# Substitutions in a minibinder against a Sphingopyxis exoribonuclease-like protein

The starting design is a 63-residue minibinder that lays its N-terminal loop and first helix against a 3'-5' exoribonuclease Rv2179c-like domain-containing protein from Sphingopyxis.

Target sequence: MTDIMVDLETTGTKPAFSGILQLAAIKFNIETQEVDSDVFDRCPTLLPNRFWDEGTRDFWGTMPVIYGSFVARQEDAEQVLIDFSKWVTKDAPQSGYRFWAKPTTFDWTMLASHFEQIGRPMPFHYRQARDLNTYIAACRDRGAEHVDMSFIQGGQAHNALSDCVQQLKMLFSAKNGVFHEILTN

Starting binder: MKKKKVSIEEFEKIVIKKVFRHDLKEQLKILEEVAKTGDKEKFKKALEALKELIDKFFRQMSR

Modelled complex:
């Protein structure tokens, strides 16, 4: 069973209408806490009939370097999604992959909408979806309430690959029981 | 074929370098475009943004 952390940068928060600007994914072993250095990190064009939320457009307008780097790397969206499916499944059967996101209800539904639009199945079985927020909450209920979160502030905000790294650090910290909740926040 | 599995600490530095490379390329492109305009104030702002990007990179790599 292979675990895959997925993160998206998008044009909005509406899975039926919003587009993907960056799709990043990292394979990892939850037991050994090792990360596969063969990552997925691609920047698709918008599929037809995908739109910008006004607030999200304004946000990316304040980030010309990050946004410009996505545009410079843009590739055909259908090809990116096809290649993502191949990358997910190349090392094991489809049922052998768990999908992780924060929250899964966002990234999963965005990807599922895109795959439906191009007429191809999601490369994950829906029963293999895992939510990082729920996992952290369960770990806290089991004694992980004292984890120091300060290390998580060090990533490059608003880059999907960097965000995957921060999410893995959160997941491993929660599993190891080093995750804190600061009482004064 | 190469070393495929790494620790999260080693992997984080790989990602920091990769992201920096993409951001640096774009920041330099912006600086070049602004230089063509002759707008000295925009050039100064773009240069300060480049300095901040480089400073951030070295801070991240020193952790």
């Amino acid at each position: 069973m292979t675990d895959i952390m997925v993160d998206l940068e998008t044009t909005g928060t509406k899975p039926a209408f919003s587009g993907i600007l960056q799709l990043a994914a990292i394979k990892f072993n939850i037991e050994t806490q090792e990360v596969d250095s063969d990552v997925f990190d691609r920047c698709p064009t918008l599929l037809p009939n995908r739109f910008w939320d006004e607030g999200t457009r304004d946000f990316w307008g304040t980030m010309p370097v990050i946004y410009g780097s996505f545009v410079a790397r843009q590739e055909d969206a259908e090809q990116v999604l096809i290649d993502f499916s191949k990358w997910v499944t190349k090392d094991a059967p489809q049922s052998g992959y768990r999908f992780w996101a924060k929250p899964t209800t966002f990234d999963w539904t965005m990807l599922a909408s895109h795959f439906e639009q191009i007429g191809r199945p999601m490369p994950f079985h829906y029963r293999q979806a895992r939510d990082l927020n729920t996992y952290i909450a369960a770990c806290r209920d089991r004694g992980a309430e004292h984890v120091d979160m300060s290390f998580i502030q060090g990533g490059q905000a608003h880059n999907a690959l960097s965000d995957c790294v921060q999410q893995l650090k959160m997941l491993f910290s929660a599993k190891n029981g080093v995750f804190h909740e600061i009482l004064t926040n | 074929m190469k070393k495929k599995k790494v620790s999260i600490e080693e992997f984080e530095k790989i990602v920091i370098k990769k992201v920096f490379r993409h951001d640096l390329k774009e920041q330099l492109k912006i600086l070049e475009e602004v230089a063509k305009t002759g707008d000295k104030e925009k050039f100064k702002k773009a240069l300060e943004a480049l300095k901040e990007l480089i400073d951030k990179f070295f801070r991240q790599m020193s952790r």

The binder's loop forms backbone hydrogen bonds with target V35 and S37. Its first helix runs along the target helix bearing L161, V165 and K169, then reaches target V65. All structures and binding changes here are computed, not measured. Each variant is compared with the working design, the best one so far.

## F11N, V15M and D23F

In the binder's first helix, F11 packs against target I26, V35, S37, V39 and V165, V15 against L161 and V165, and D23 against V65. How does binding shift with these substitutions?

Predicted binding falls sharply, and no reliable pose emerges. Polar asparagine or longer methionine may fit the hydrophobic surface poorly, but the effects cannot be separated.

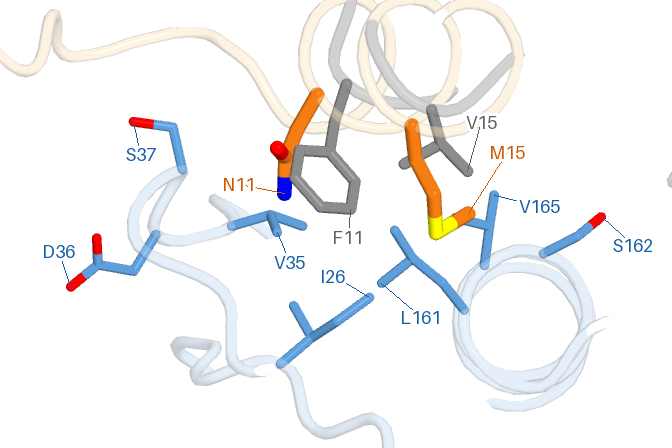
F11N and V15M overlaid on the earlier pose near target V35, L161 and V165, with old side chains gray, new ones orange and target residues blue. The close-ups each come from a single predicted structure, whose polar contacts are dashed; the text goes by what most predictions agree on, which may be fewer bonds.

## K4Y, E26V and R63L

The binder's K4 backbone bonds to target S37, E26 touches target V65 and G68, and R63 has no lasting contact. Is this combination favourable?

No, it is predicted to be unfavourable. Y4 adds packing on target S37, V26 reaches S69, and binder K3 gains salt bridges. However, binder Q27 and I30 lose their hold around target V65, which may outweigh those gains.

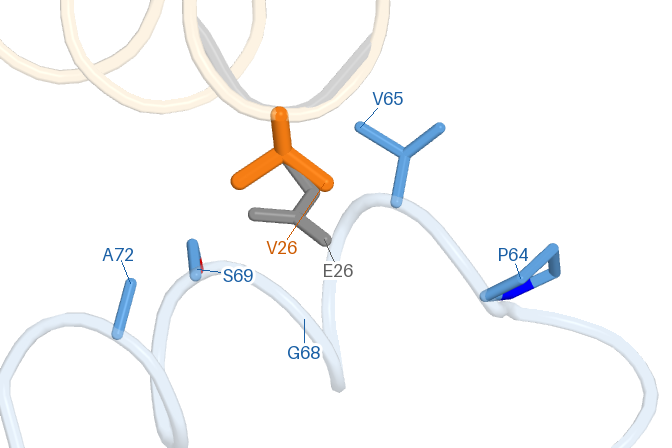
E26V beside target V65, G68 and S69.

## K3S

K3, in the binder's loop, makes a backbone hydrogen bond to target S37. Is the serine variant a stronger binder?

Yes, it is predicted to be stronger. S3 hydrogen-bonds to target D36 instead, suggesting that a short polar side chain suits this acidic edge. K3S enters the working design.

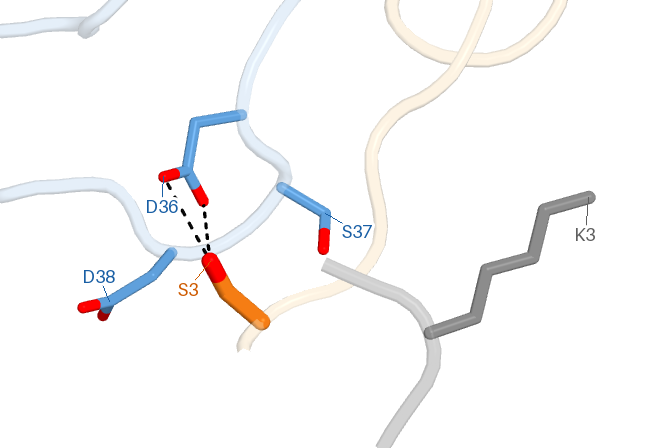
K3S near target D36, S37 and D38, with the old binder overlaid on the new pose.

## K5P, E12Y and R63Y

Binder K5 touches target E34 and forms a salt bridge with D36. E12 contacts target V165 and Q166 and pairs with K169, while R63 has no steady partner. How would affinity compare after these substitutions?

Modelled affinity is much lower, with no dependable pose. Both salt-bridging side chains are gone, and proline may also distort the loop.

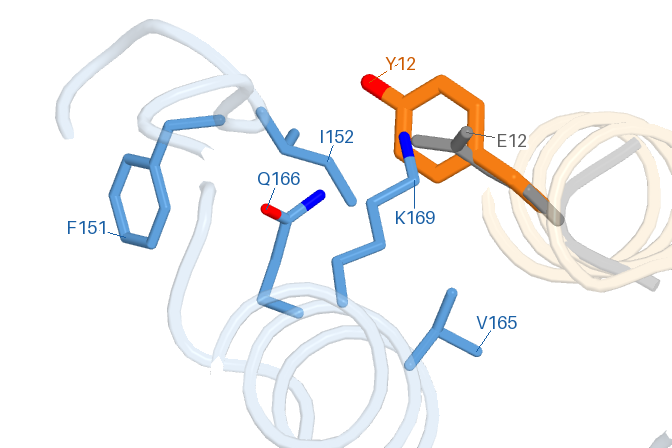
E12Y near target V165, Q166 and K169.

## F11Y, H22M and E26K

Binder F11 sits in the patch around target V35, H22 rests on target R73, and E26 lies against V65, G68 and S69. Do these substitutions compromise recognition?

Yes, predicted recognition suffers badly, and no convincing pose is found. A buried hydroxyl at position 11 or the charge reversal at 26 could be responsible.

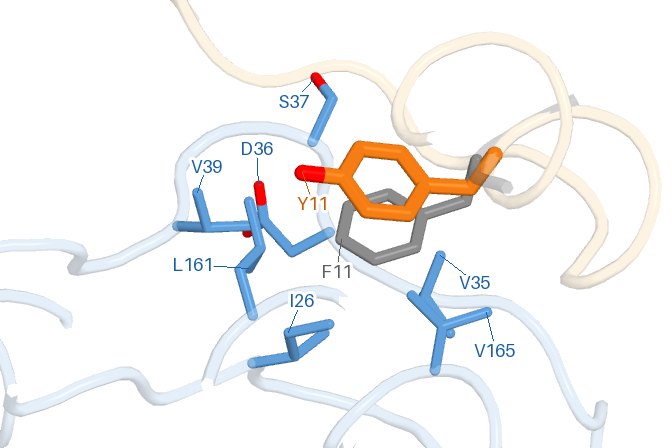
F11Y among target I26, V35, V39 and V165.

## E12M, V15M and H22I

Binder E12 pairs with target K169, V15 packs on L161 and V165, and H22 meets R73. Which way does binding move, if at all?

It drops steeply in the prediction, leaving no trustworthy pose. Methionine cannot replace the salt bridge. V15M also appeared in an earlier large loss, though again in company.

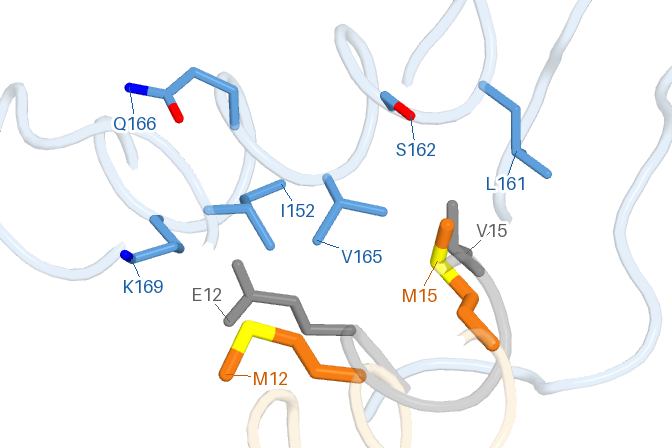
E12M and V15M near target L161, V165 and K169.

## V19Q, H22Q and I30V

Along the binder's helix, V19 touches target N159, H22 touches R73, and I30 touches P64 and V65. Do these substitutions help?

No, they are predicted to be strongly unfavourable. Q19 hydrogen-bonds to target N159, but Q22 only grazes R73 and V30 loses contact. Binder D23 and Q27 also leave target V65, so this end of the helix seems to loosen.

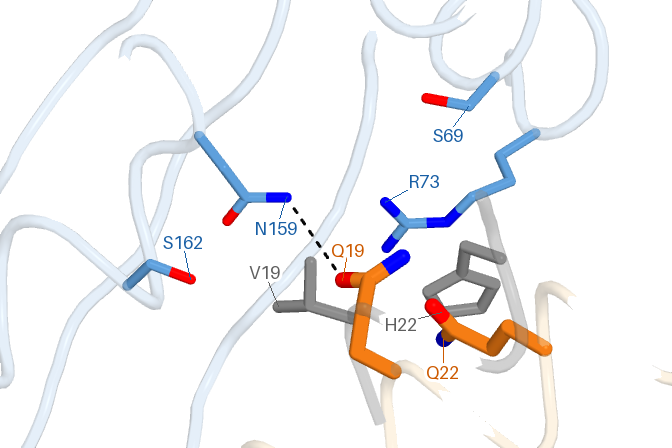
V19Q and H22Q near target N159 and R73.

## V6L, F11A and K18I

The binder's V6 backbone pairs with target V35, F11 covers the neighbouring hydrophobic patch, and K18 lies against target D41 and L161. Does this variant bind more strongly?

Yes, the prediction is for stronger binding, and all three substitutions join the working design. L6 keeps the backbone bond and adds packing on target S37, A11 touches only V35, and I18 retains L161. Leucine may partly compensate for the missing ring, and isoleucine plausibly suits L161. None earns individual credit, but the ring is evidently dispensable in this combination.

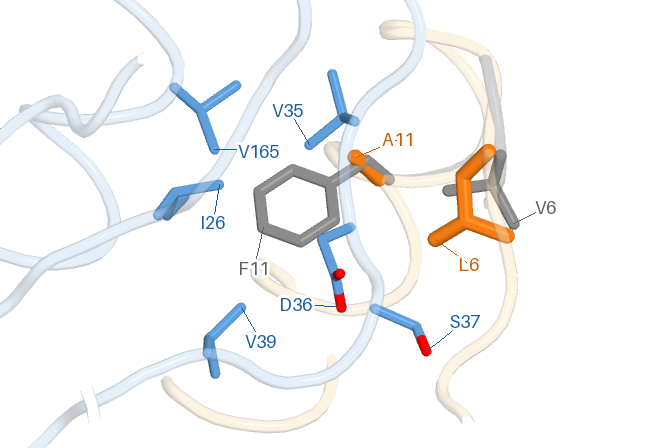
F11A and V6L near target I26, V35 and S37.

## I8F, V19N and H22Y

Binder I8 packs against target L168, K169 and F172, V19 against Q156 and N159, and H22 against R73. What happens to affinity?

Predicted affinity is far lower. F8 adds target V165, N19 hydrogen-bonds to N159 and S162, and Y22 keeps R73. Yet binder E12 loses its salt bridge to target K169, perhaps disturbed by the nearby ring.

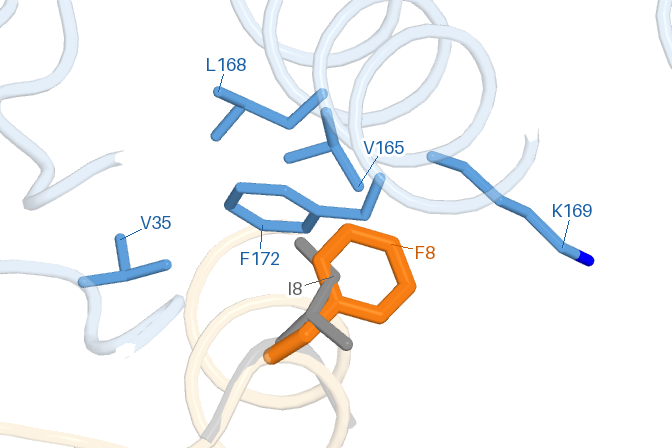
I8F beside target V165, L168, K169 and F172.

## I8L

Binder I8 rests on target L168, K169 and F172. Does leucine here compromise recognition?

No, predicted recognition is essentially unaffected. Leucine keeps the same partners, as expected of a similarly sized aliphatic residue. The working design retains I8.

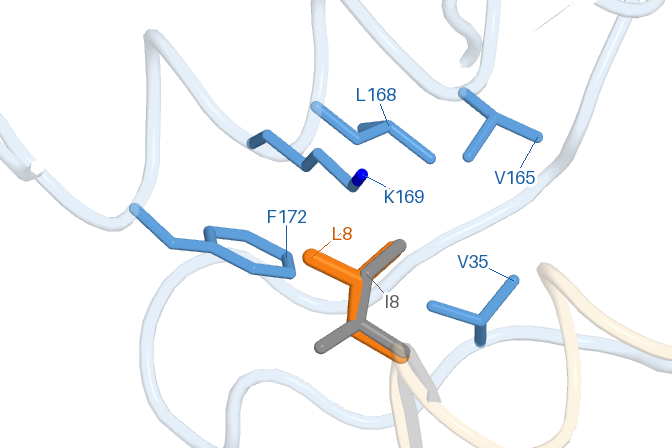
I8L beside target L168, K169 and F172.

## I8W

Tryptophan replaces the same binder isoleucine against target L168, K169 and F172. How does binding shift?

Computed binding shifts far downward. W8 keeps target K169 and F172 but loses L168, and the salt bridge from binder E12 disappears, as in the variant containing I8F. A large ring probably crowds this site.

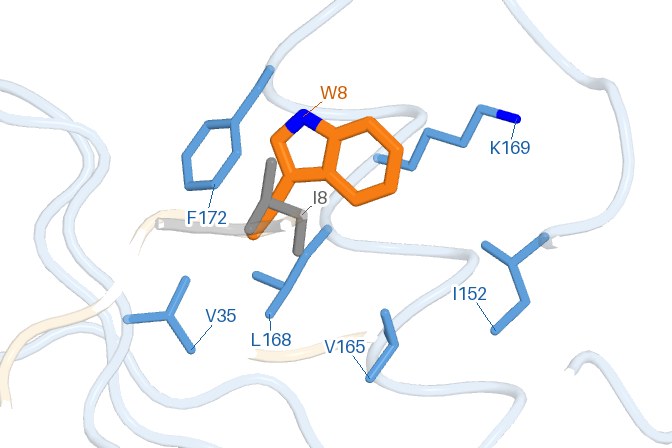
I8W near target L168, K169 and F172.

## E12L

Binder E12 packs on target V165 and K169 and pairs with the lysine's charge. Is leucine a favourable replacement?

No, the predicted penalty is large. L12 packs on target I152 and V165 but loses K169. This lone substitution suggests that hydrophobic contact cannot make up for the salt bridge.

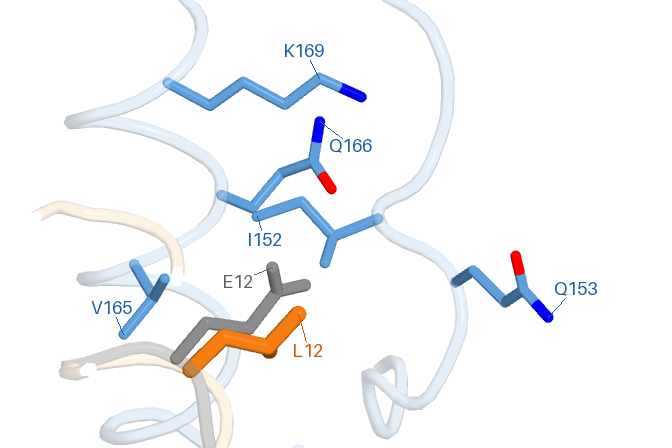
E12L near target I152, V165 and K169.

## K4Q

Binder K4 holds target S37 through backbone hydrogen bonds. Is the glutamine variant stronger?

No, it is predicted to be about equivalent, and K4 stays. The bonds persist, probably because they need no particular side chain.

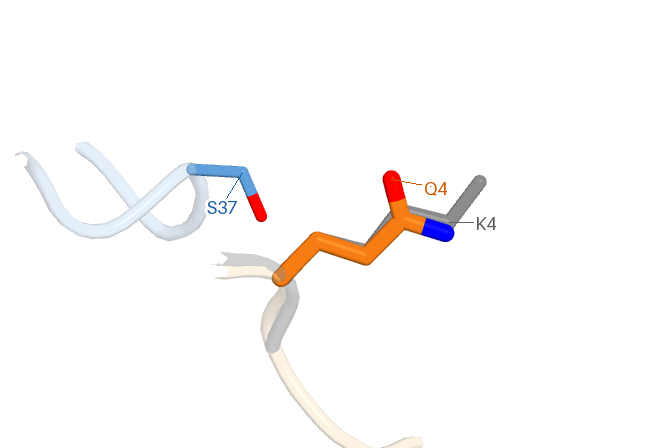
K4Q beside target S37.

## E12K, V15I and H22D

Binder E12 pairs with target K169, V15 covers L161 and V165, and H22 touches R73. Where would these substitutions leave affinity?

Modelled affinity is much lower. I15 keeps its partners, but K12 puts positive charge near target K169. D22 forms a salt bridge with target R73 while approaching the negative D41. Repulsion may explain the loss, even though binder E9 now pairs with target K169.

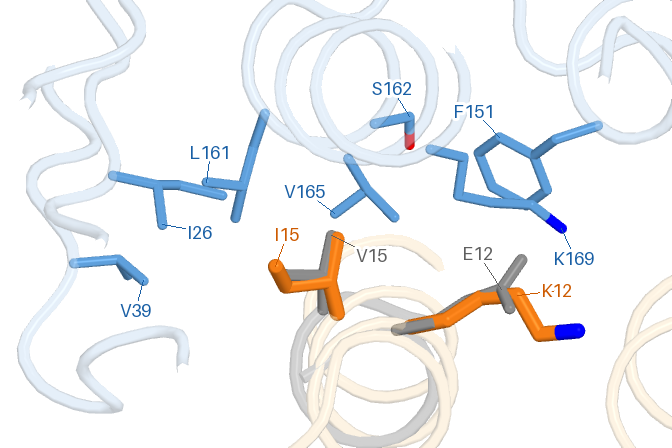
V15I and E12K near target L161, V165 and K169.

## I8A, E12D and V15T

Binder I8, E12 and V15 line the target helix from L161 to F172. Does recognition suffer with these replacements?

Yes, severely in the prediction, which yields no credible pose. Alanine removes packing surface, aspartate shortens the charge's reach, and threonine brings polarity to a hydrophobic site. Any could contribute.

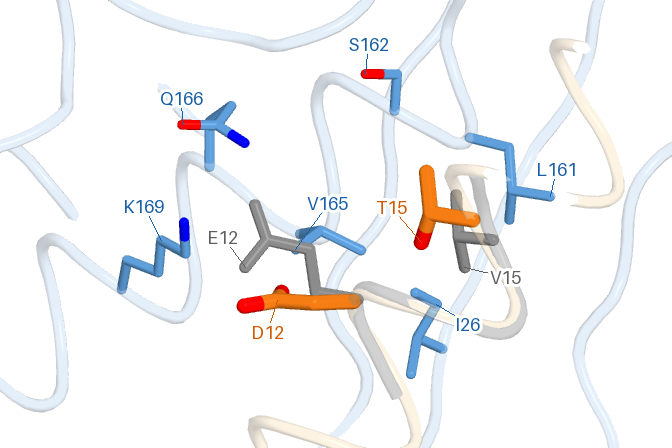
V15T and E12D overlaid on the earlier pose near target L161, V165 and K169.

## R63T

R63, the binder's last residue, makes no lasting target contact. Does threonine shift binding?

Predicted binding stays about the same. T63 has no steady partner either, which likely explains the indifference. R63 is kept.

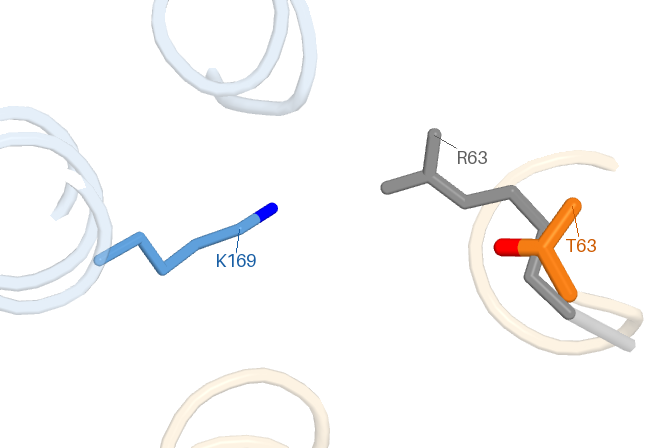
R63T with target K169.

## K5R, E26D and I30F

Binder K5 touches target E34, E26 spans V65, G68 and S69, and I30 rests on V65. Are these substitutions favourable?

No, predicted binding weakens. R5 gains a salt bridge with target E34 and D26 a hydrogen bond to S69, but binder positions 23, 26 and 30 all lose target V65. That packing may matter more than the new polar contacts.

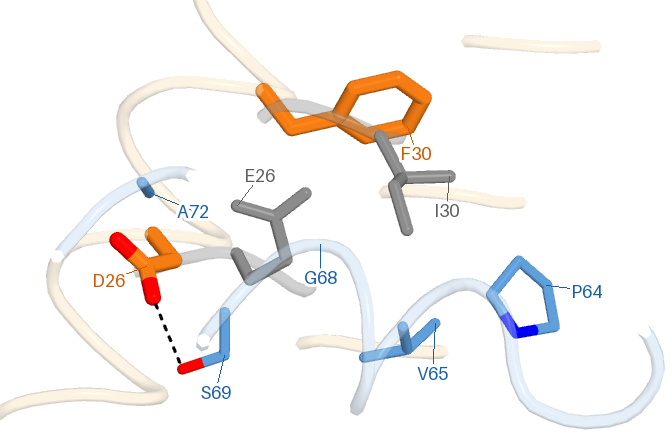
E26D and I30F near target V65, G68 and S69.

## The final design

The best design carries K3S, V6L, F11A and K18I. It has a confidently modelled interface and is predicted to bind far better than the start.

Final binder: MKSKKLSIEEAEKIVIKIVFRHDLKEQLKILEEVAKTGDKEKFKKALEALKELIDKFFRQMSR

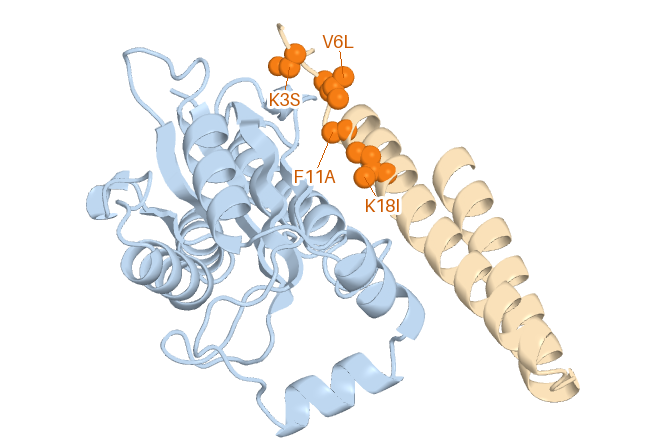
The final complex, with the target pale blue, the binder pale orange and side chains that differ from the start as orange spheres.

## What this target wants

The predictions favor a binder loop whose backbone at positions 4 and 6 pairs with target S37 and V35, with serine at 3 bonding to D36. In the helix, they favor isoleucine or leucine at 8 against target L168 and F172, and glutamate at 12 opposite K169. Leucine at 6, alanine at 11 and isoleucine at 18 are supported as a set.

The best design also keeps valines at 15 and 19, histidine at 22 against target R73, and packing on target V65 from positions 23, 26, 27 and 30, though none of these was tested alone. The predictions argue against bulky rings at 8, removing the charge at 12, and trading the packing around target V65 for scattered polar contacts.